# Side-chain swaps in an antibody Fv against a bacterial cupin

The surface that the antibody covered on its target, a bacterial cupin, had two parts: strands mixing hydrophobic and charged side chains, and loops dominated by a valine- and proline-rich stretch near the C-terminus.

Target sequence: MSGPLAAQEAKVTELLSKDLTNLPGKEGLMITVEYPPGSSDPIHRHKAHAFVYVLEGSVVMQVRGGKQVTLTPGQTFYEGPDDVHVVGRNASGTKPAKFVVFLVKDKGAPVVVPAQ

Starting Fv: VH: QVQLQQPGAELVKPGASVKLSCKASGYSSTFYAIHWVKQRPGRGLEWIGRISINLGKTAYNEKFKSKATLQVDKPSSTAYMQLSSLTSEDSAVYYCARNSGFYVNTLDYWGQGTTLTVSS VL: QAVVTQESALTTSPGETVTLTCRSSTGAITDDNYANWVQEKPDHLFTGLIGGTSFRIPGVPARFSGSLIGDKAALTITGGQTEDEAIYFCALYIDGVWVFGGGTKLTVL

Folding the sequences together gives this model.
């Protein structure tokens, strides 16, 4: 479940969390994720609808059965609750990358669960 | 090394209030919540509530809503629980525990607990 | 109010496999209850073992595993050791509230 050796793990920062009162039992969570140069994620899924917007650098993303894409600032990606995220990595070996994620999820659900 | 530091003991009189602390150290991330749990001698554990360390967002067990107030001091990574109108029923060991919000809802690290004695 | 029930006590021997169970009064336990298993050793030493039904917390020995068995959550200790003598609590997330079981005292003889 860990990426590269501990000194280069992704940094996750919580920005905003709100109960979504017109959607009973749901919350919205906004986070940023910073990929150090050369980092990659293990295979995972979200029990959520996840909306990605790239802020800095470049990231490679793919859900199982979908197209692998390289995203630059201003570009977006979506992962649904049934998607398995098979590729998530910094496209650069020398520059960090950063993106914001907005998740709509059940209250108390984790951001990431492991997948195969 | 990740640690949750709690004072060992507090002695207070009935009717008073007390503020219990839980200082988190050894973390590089603020994306977690601190949970508070009560244990009375010979009894199980009762969940009091949680507070996110970064945003101060709270959730409470309804049983404790009028008894406990959770607060956080983000710069020092310290969570607080204030217990009010103390009675002998509040004598217990109180733990803080970390729940990482990123990964699978785990109560992974626990403080050593503060023993609260409410006695006249 | 949900009630979470565990065996009050179990006895095992070194090298044996033992399974502790956790049941909810509200129905079958699912992955959405994020079952946690927590060990209490003497002097109020609490250590998380398992979260999210089956996720072993880093640093926890591989002999500890979590699962769902029928309607229950389970903690299995494969090849138990004398140091595993402790009280084991399960905790379930039910309708926005964490509910702890009464704990199982495991004796290793």
């Amino acid at each position: 479940m860990s990426g590269p050796l501990a000194a280069q793990e992704a940094k996750v920062t919580e920005l905003l969390s709100k109960d979504l009162t017109n959607l009973p039992g749901k919350e919205g969570l906004m986070i940023t994720v910073e990929y150090p140069p050369g980092s990659s994620d293990p295979i995972h899924r979200h029990k959520a609808h996840a909306f990605v917007y790239v802020l800095e650098g470049s990231v490679v993303m793919q859900v199982r059965g979908g197209k692998q894409v390289t995203l630059t600032p201003g570009q977006t990606f979506y992962e649904g609750p049934d998607d398995v995220h098979v590729v998530g990595r910094n496209a650069s070996g020398t520059k960090p990358a950063k993106f914001v994620v907005f998740l709509v999820k059940d209250k108390g659900a984790p951001v990431v669960v492991p997948a195969q | 090394q990740v640690q949750l530091q709690q004072p060992g003991a507090e002695l207070v009189k009935p009717g008073a209030s007390v503020k219990l602390s839980c200082k988190a150290s050894g973390y590089s991330s603020t994306f977690y919540a601190i949970h508070w749990v009560k244990q009375r001698p010979g009894r199980g554990l009762e969940w009091i509530g949680r507070i996110s360390i970064n945003l101060g967002k709270t959730a409470y067990n309804e049983k404790f809503k009028s008894k406990a107030t959770l607060q956080v001091d983000k710069p020092s990574s310290t969570a607080y629980m204030q217990l009010s109108s103390l009675t002998s029923e509040d004598s217990a060991v109180y733990y803080c525990a970390r729940n990482s919000g990123f990964y699978v809802n785990t109560l992974d690290y626990w403080g050593q607990g503060t023993t609260l004695t409410v006695s006249s | 109010q949900a009630v979470v029930t565990q065996e009050s006590a179990l006895t095992t021997s070194p090298g044996e496999t033992v399974t502790l169970t956790c049941r909810s009064s509200t129905g079958a336990i699912t992955d959405d209850n994020y079952a946690n298993w927590v060990q209490e050793k003497p002097d109020h030493l609490f250590t998380g073992l398992i979260g999210g039904t089956s996720f072993r917390i880093p640093g926890v020995p591989a002999r500890f595993s979590g699962s769902l068995i029928g309607d229950k959550a389970a903690l299995t200790i494969t090849g138990g050791q004398t140091e595993d003598e402790a009280i084991y609590f399960c905790a379930l997330y039910i309708d926005g509230v964490w509910v702890f079981g009464g704990g199982t005292k495991l004796t290793v003889l």

Nothing was measured in an assay; all structures and effects on binding were predicted by a model. Numbering is sequential along each chain, and antibody residues are marked heavy or light.

In the starting design, the first running best, CDR-H1 and CDR-H2 faced the strands, while CDR-H3 and the light chain met the C-terminal stretch.

## Heavy phenylalanine 102 to tyrosine and light phenylalanine 55 to tyrosine

As a variant of the starting design, this pair of swaps gave a stronger predicted binder and became the running best. Heavy Tyr102 kept the phenylalanine's packing against target Val12, Val111 and Val112 and its backbone hydrogen bond to Val112, adding contact with Ala6 and a backbone bond to Val111. Heavy Phe31 also reached target Leu29. Light residue 55 only grazed target Met1 in either form, but the trial did not separate the two swaps.

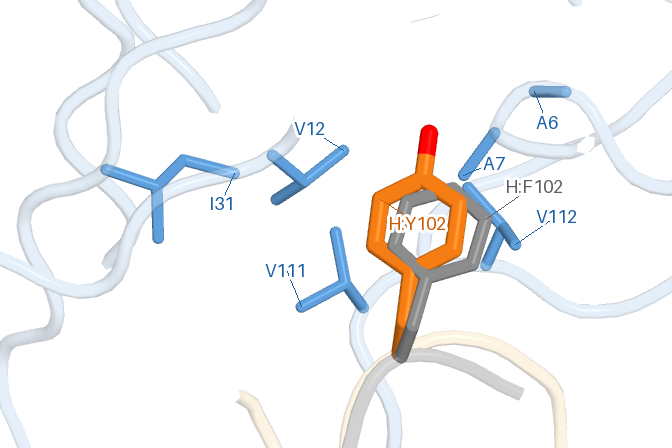
Heavy phenylalanine 102 (gray) to tyrosine (orange), with target residues including Ala6, Val12, Val111 and Val112 in blue. Only one of the repeated predictions is pictured each time, with dashes for its possible hydrogen bonds; only those that persist from model to model count as bonds in the text.

## Light tyrosine 93 to leucine

Assessed with light tyrosine 93 to leucine, the binder was predicted to outperform the running best, and the swap was carried forward. The tyrosine had rested on target Lys107 and Gly108 and hydrogen-bonded to the Lys107 backbone; leucine kept only the Gly108 contact. Heavy Asn105 settled against target Pro110, while heavy Phe31 left target Leu29. The hydrogen bond appeared dispensable, and a medium-sized side chain may have let the loops fit more closely.

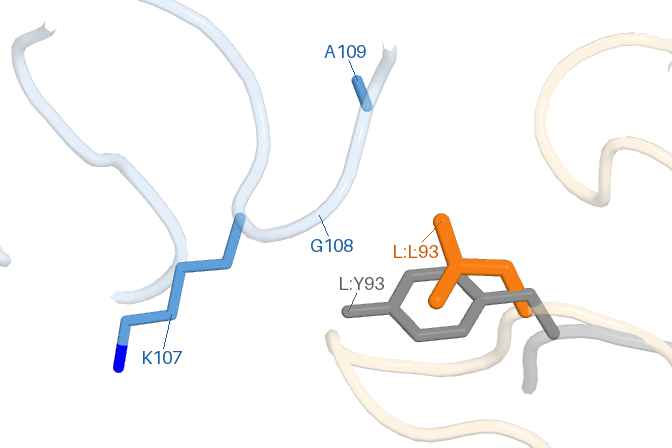
Light tyrosine 93 to leucine, with target Lys107, Gly108 and Ala109.

## Light aspartate 31 to glutamate and light tyrosine 34 to isoleucine

Relative to the running best, predicted binding deteriorated sharply, and neither swap was kept. Light Tyr34 had covered target Ala109 and Pro110, whereas isoleucine reached only the proline. Either acid at light position 31 merely brushed target Lys47. Loss of the ring, whose flat face suits proline, was the likelier cause, though it was not tested alone.

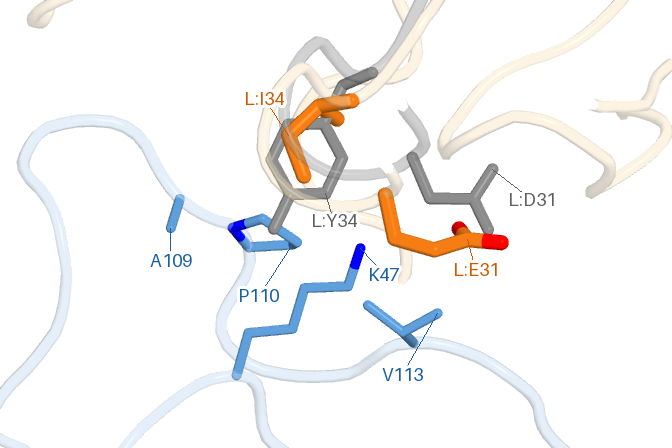
Light tyrosine 34 to isoleucine and aspartate 31 to glutamate, with target Lys47, Ala109, Pro110 and Val113.

## Heavy tyrosine 103 to phenylalanine and heavy leucine 107 to phenylalanine

This variant was a stronger predicted binder and became the running best. Heavy Phe103 stayed against target Val112 and Pro114 but gave up the tyrosine's contact with Pro4, and neighbouring heavy Val104 gained packing against target Val113. Heavy residue 107 had no lasting target contact before or after. A ring without a hydroxyl may have suited this nonpolar patch, or heavy Phe107 may have supported the loop indirectly.

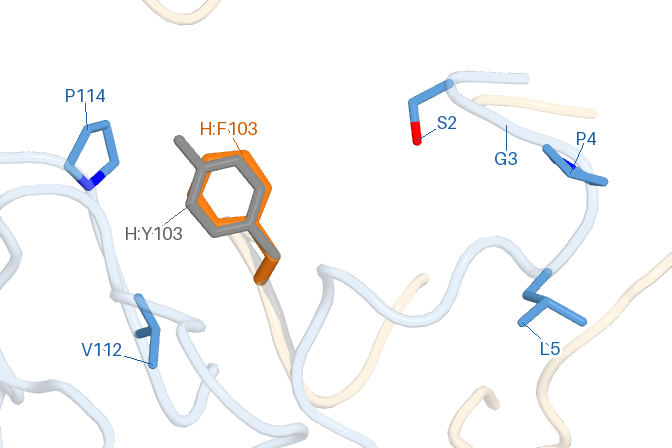
Heavy tyrosine 103 to phenylalanine, with target residues including Pro4, Val112 and Pro114.

## Heavy serine 29 to lysine

With heavy serine 29 to lysine, the binder underperformed the running best in the model, and the serine stayed. Neither side chain engaged the target steadily, but nearby heavy Phe31 lost its contact with target Ile31. The long, charged lysine may have disturbed how CDR-H1 presented that ring.

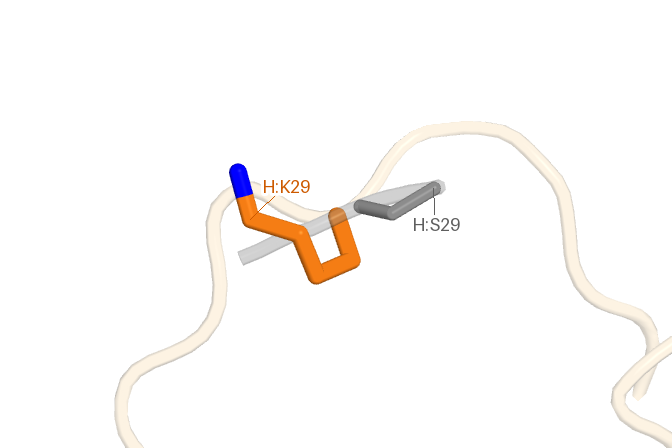
Heavy serine 29 to lysine, with no target residue close enough to draw.

## Heavy phenylalanine 103 to asparagine

For heavy phenylalanine 103 to asparagine, computed binding fell below the running best, and the swap was dropped. Packing against target Val112 and Pro114 gave way to glancing contact with Pro110 and Val112. Light Asp32 no longer lay near the like-charged target Asp106, but any relief was insufficient. A small polar amide appeared a poor substitute for a ring on this hydrophobic patch.

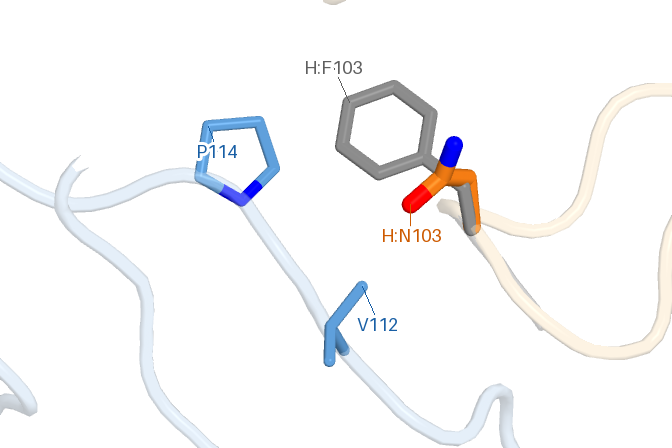
Heavy phenylalanine 103 to asparagine, with target Val112 and Pro114.

## Heavy glycine 101 to arginine and heavy phenylalanine 103 to leucine

As a variant of the running best, this pair was a weaker predicted binder and was set aside. Heavy Arg101 preserved the backbone hydrogen bond to target Val111 and added a salt bridge to Glu14, while heavy Leu103 still met target Val112 and Pro114. The contacts therefore did not explain the decline; the arginine's bulk or the leucine's smaller surface may have mattered.

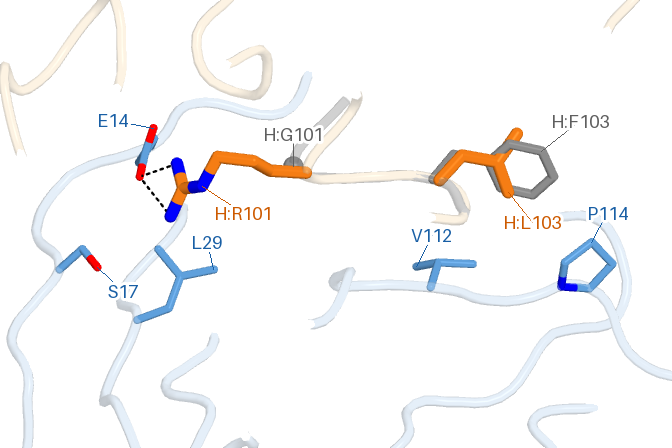
Heavy glycine 101 to arginine and phenylalanine 103 to leucine, with target residues including Glu14, Val112 and Pro114.

## Heavy glycine 101 to aspartate and light tyrosine 34 to aspartate

Assessed with both aspartates, the binder was predicted to underperform the running best, which stood. Heavy Asp101 lost the glycine's backbone bond to target Val111. Light Asp34 traded packing against target Lys47, Ala109 and Pro110 for a salt bridge to Lys47, while light Asp32 lost its own bridge to that lysine. Heavy Phe31 also left target Val111. The new charge pair seemingly just replaced an old one, leaving the other losses uncompensated.

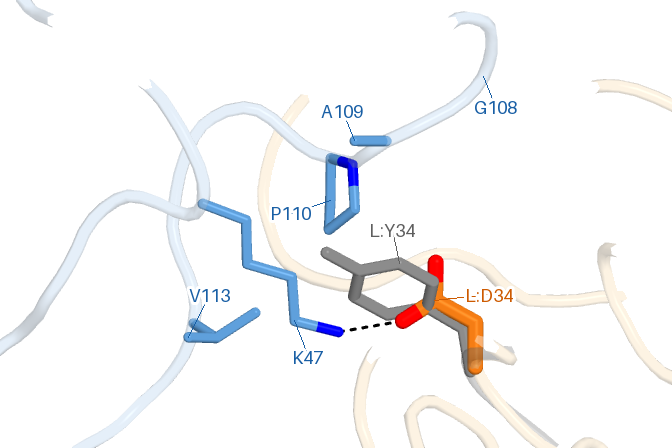
Light tyrosine 34 to aspartate, with target residues including Lys47, Ala109 and Pro110.

## Heavy tyrosine 102 to phenylalanine

With this reversion, predicted binding remained about level with the running best, and the tyrosine was retained. Both rings lay against target Val12, Val111 and Val112 with the same backbone bonds, and phenylalanine also reached Ala7. The hydroxyl thus seemed unimportant in this background, which cautioned against crediting it with the first trial's gain.

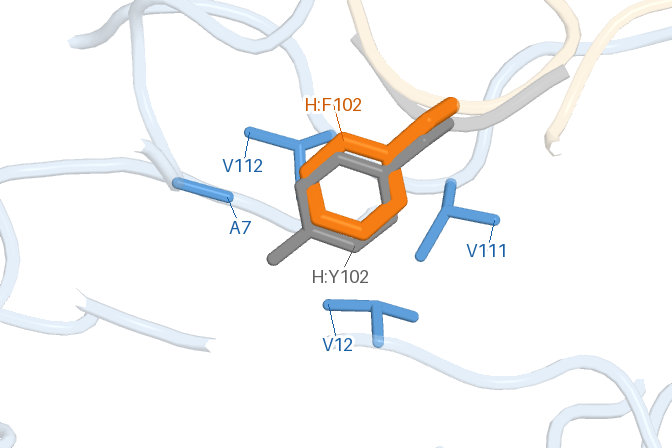
Heavy tyrosine 102 to phenylalanine, with target Ala7, Val12, Val111 and Val112.

## Heavy tyrosine 32 to glutamine

The glutamine variant was modelled as about equally effective and did not replace the running best. Heavy Tyr32 had made no persistent target contact, and glutamine only skimmed target Glu14, although heavy Phe31 regained target Leu29. The position probably tolerated the change because it lay at the edge of the interface.

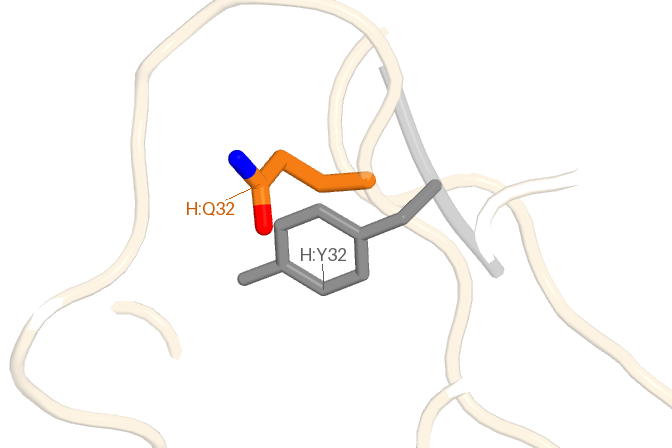
Heavy tyrosine 32 to glutamine, with no target residue near enough to show.

## Heavy lysine 57 to tyrosine and heavy asparagine 105 to tyrosine

With both tyrosines, the binder was predicted to fall far short of the running best and was discarded. Heavy Lys57 had packed against and hydrogen-bonded to target Ser17 and formed salt bridges with Asp19 and Glu27; heavy Asn105 had rested on target Pro110. The model could not place the variant reliably, so its contacts were unknown. Removing the charge beside the acids and crowding the proline were both plausible causes.

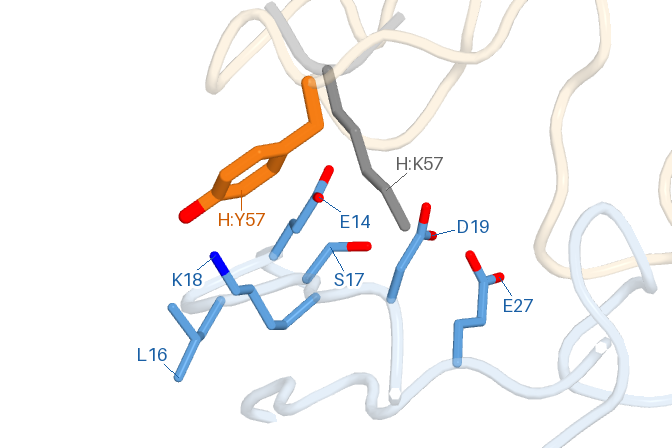
Heavy lysine 57 to tyrosine, with target residues including Ser17, Asp19 and Glu27.

## Heavy phenylalanine 31 to lysine and light tyrosine 34 to asparagine

Relative to the running best, modelled binding deteriorated, and both swaps were rejected. Heavy Phe31 had lain across target Val12, Glu14, Ile31 and Val111, whereas lysine scarcely reached Glu9 and Val12. Light Asn34 kept only a faint contact with target Pro110, and heavy Asn105 lost its packing there. Each swap removed a ring from a largely nonpolar surface, so either could have contributed.

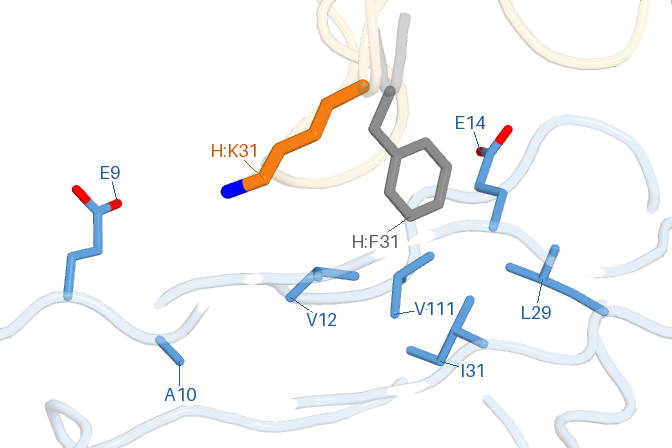
Heavy phenylalanine 31 to lysine, with target residues including Val12, Glu14, Ile31 and Val111.

## Heavy glycine 101 to serine

Heavy glycine 101 to serine gave a predicted binder about as effective as the running best, which kept its glycine. The backbone hydrogen bond to target Val111 survived and nothing was added. The position apparently worked through its main chain and had room for a small side chain.

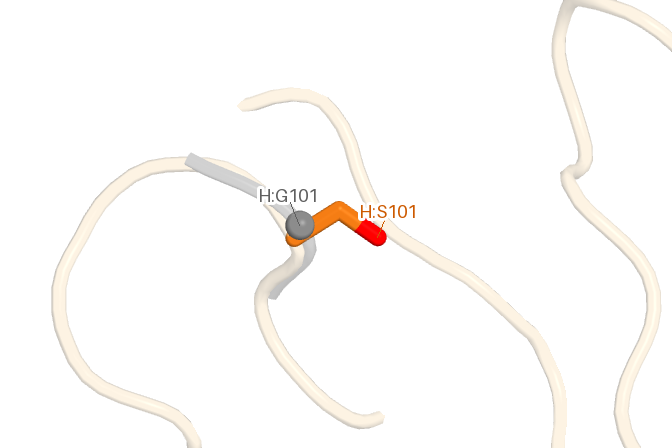
Heavy glycine 101 to serine, with no target residue within drawing distance.

## Heavy phenylalanine 103 to valine and light aspartate 31 to tyrosine

Assessed together, these swaps underperformed the running best in the prediction and were not kept. Heavy Val103 still touched target Val112 and Pro114, but light Tyr31 lost the aspartate's marginal contact with target Lys47, and heavy Phe31 left target Ile31. Valine may have covered its patch less fully than the ring, though the light-chain swap could have shared the cost.

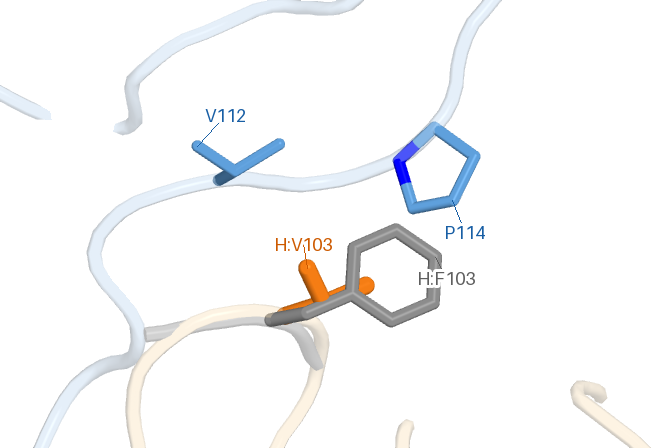
Heavy phenylalanine 103 to valine, with target Val112 and Pro114.

## Heavy asparagine 105 to threonine and light leucine 93 to valine

Predicted binding deteriorated greatly with this pair, leaving the running best in place. Heavy Thr105 kept the contact with target Pro110, while light Val93 lost the leucine's packing against target Gly108 and only grazed Lys107. These modest changes did not account for so large a decline. Both new side chains branch next to the backbone, which may have strained their loops.

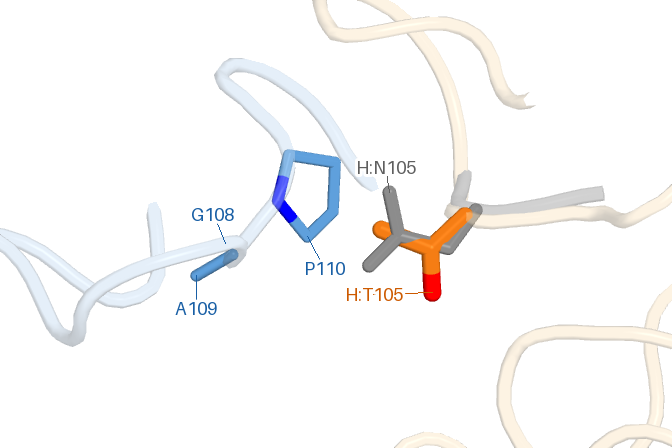
Heavy asparagine 105 to threonine, with target Gly108, Ala109 and Pro110.

## Heavy asparagine 54 to arginine and light aspartate 32 to leucine

This variant was predicted to bind about as well as the running best and was not adopted. Heavy Arg54 kept the hydrogen bond to the target Glu14 backbone and added packing against Thr13 and Glu14; heavy Ser52 gained a hydrogen bond to that glutamate. Light Leu32 replaced a salt bridge to target Lys47 with packing and removed the like charge near Asp106. Gains and losses may have cancelled, or each may have been small.

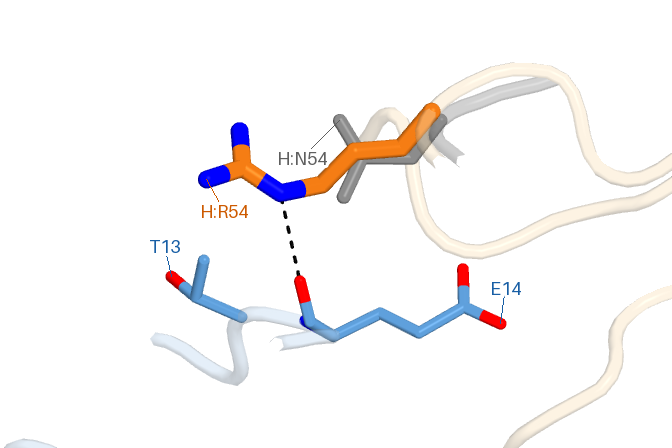
Heavy asparagine 54 to arginine, with target Thr13 and Glu14.

## The final design and what the predictions favored

The best design overall came from the fourth trial and was predicted to bind far better than the start, with a confidently modelled interface. Its heavy chain carried phenylalanine 102 to tyrosine, tyrosine 103 to phenylalanine and leucine 107 to phenylalanine; its light chain carried phenylalanine 55 to tyrosine and tyrosine 93 to leucine.

Final Fv: VH: QVQLQQPGAELVKPGASVKLSCKASGYSSTFYAIHWVKQRPGRGLEWIGRISINLGKTAYNEKFKSKATLQVDKPSSTAYMQLSSLTSEDSAVYYCARNSGYFVNTFDYWGQGTTLTVSS VL: QAVVTQESALTTSPGETVTLTCRSSTGAITDDNYANWVQEKPDHLFTGLIGGTSYRIPGVPARFSGSLIGDKAALTITGGQTEDEAIYFCALLIDGVWVFGGGTKLTVL

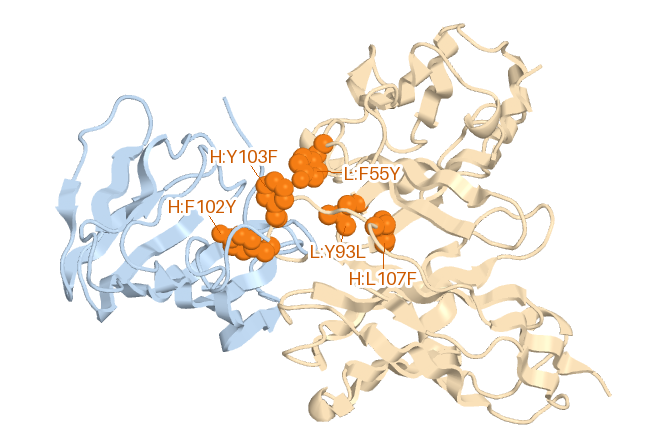
The whole final complex, with the target pale blue, the binder pale orange and side chains that differ from the start as orange spheres.

The predictions favored a binder that paired its CDR-H3 backbone with target Val111 and Val112 and covered the hydrophobic surface around them. That meant glycine or serine at heavy 101, tyrosine or phenylalanine at heavy 102, and phenylalanine at heavy 103, with heavy Val104 against target Val113 and Pro114. Leucine was preferred to tyrosine at light 93, beside target Gly108.

Paired swaps suggested, less directly, keeping rings at heavy 31 over the strands and light 34 over target Pro110, asparagine at heavy 105, and a positive charge at heavy 57 facing target Asp19 and Glu27. The predictions disfavored polar replacements for the packed rings, lysine at heavy 29, the variants with a charge at heavy 101, and β-branched residues at heavy 105 and light 93 together. No variant with a new salt bridge came out ahead, so the predictions favored preserving nonpolar packing and backbone pairing over adding charge.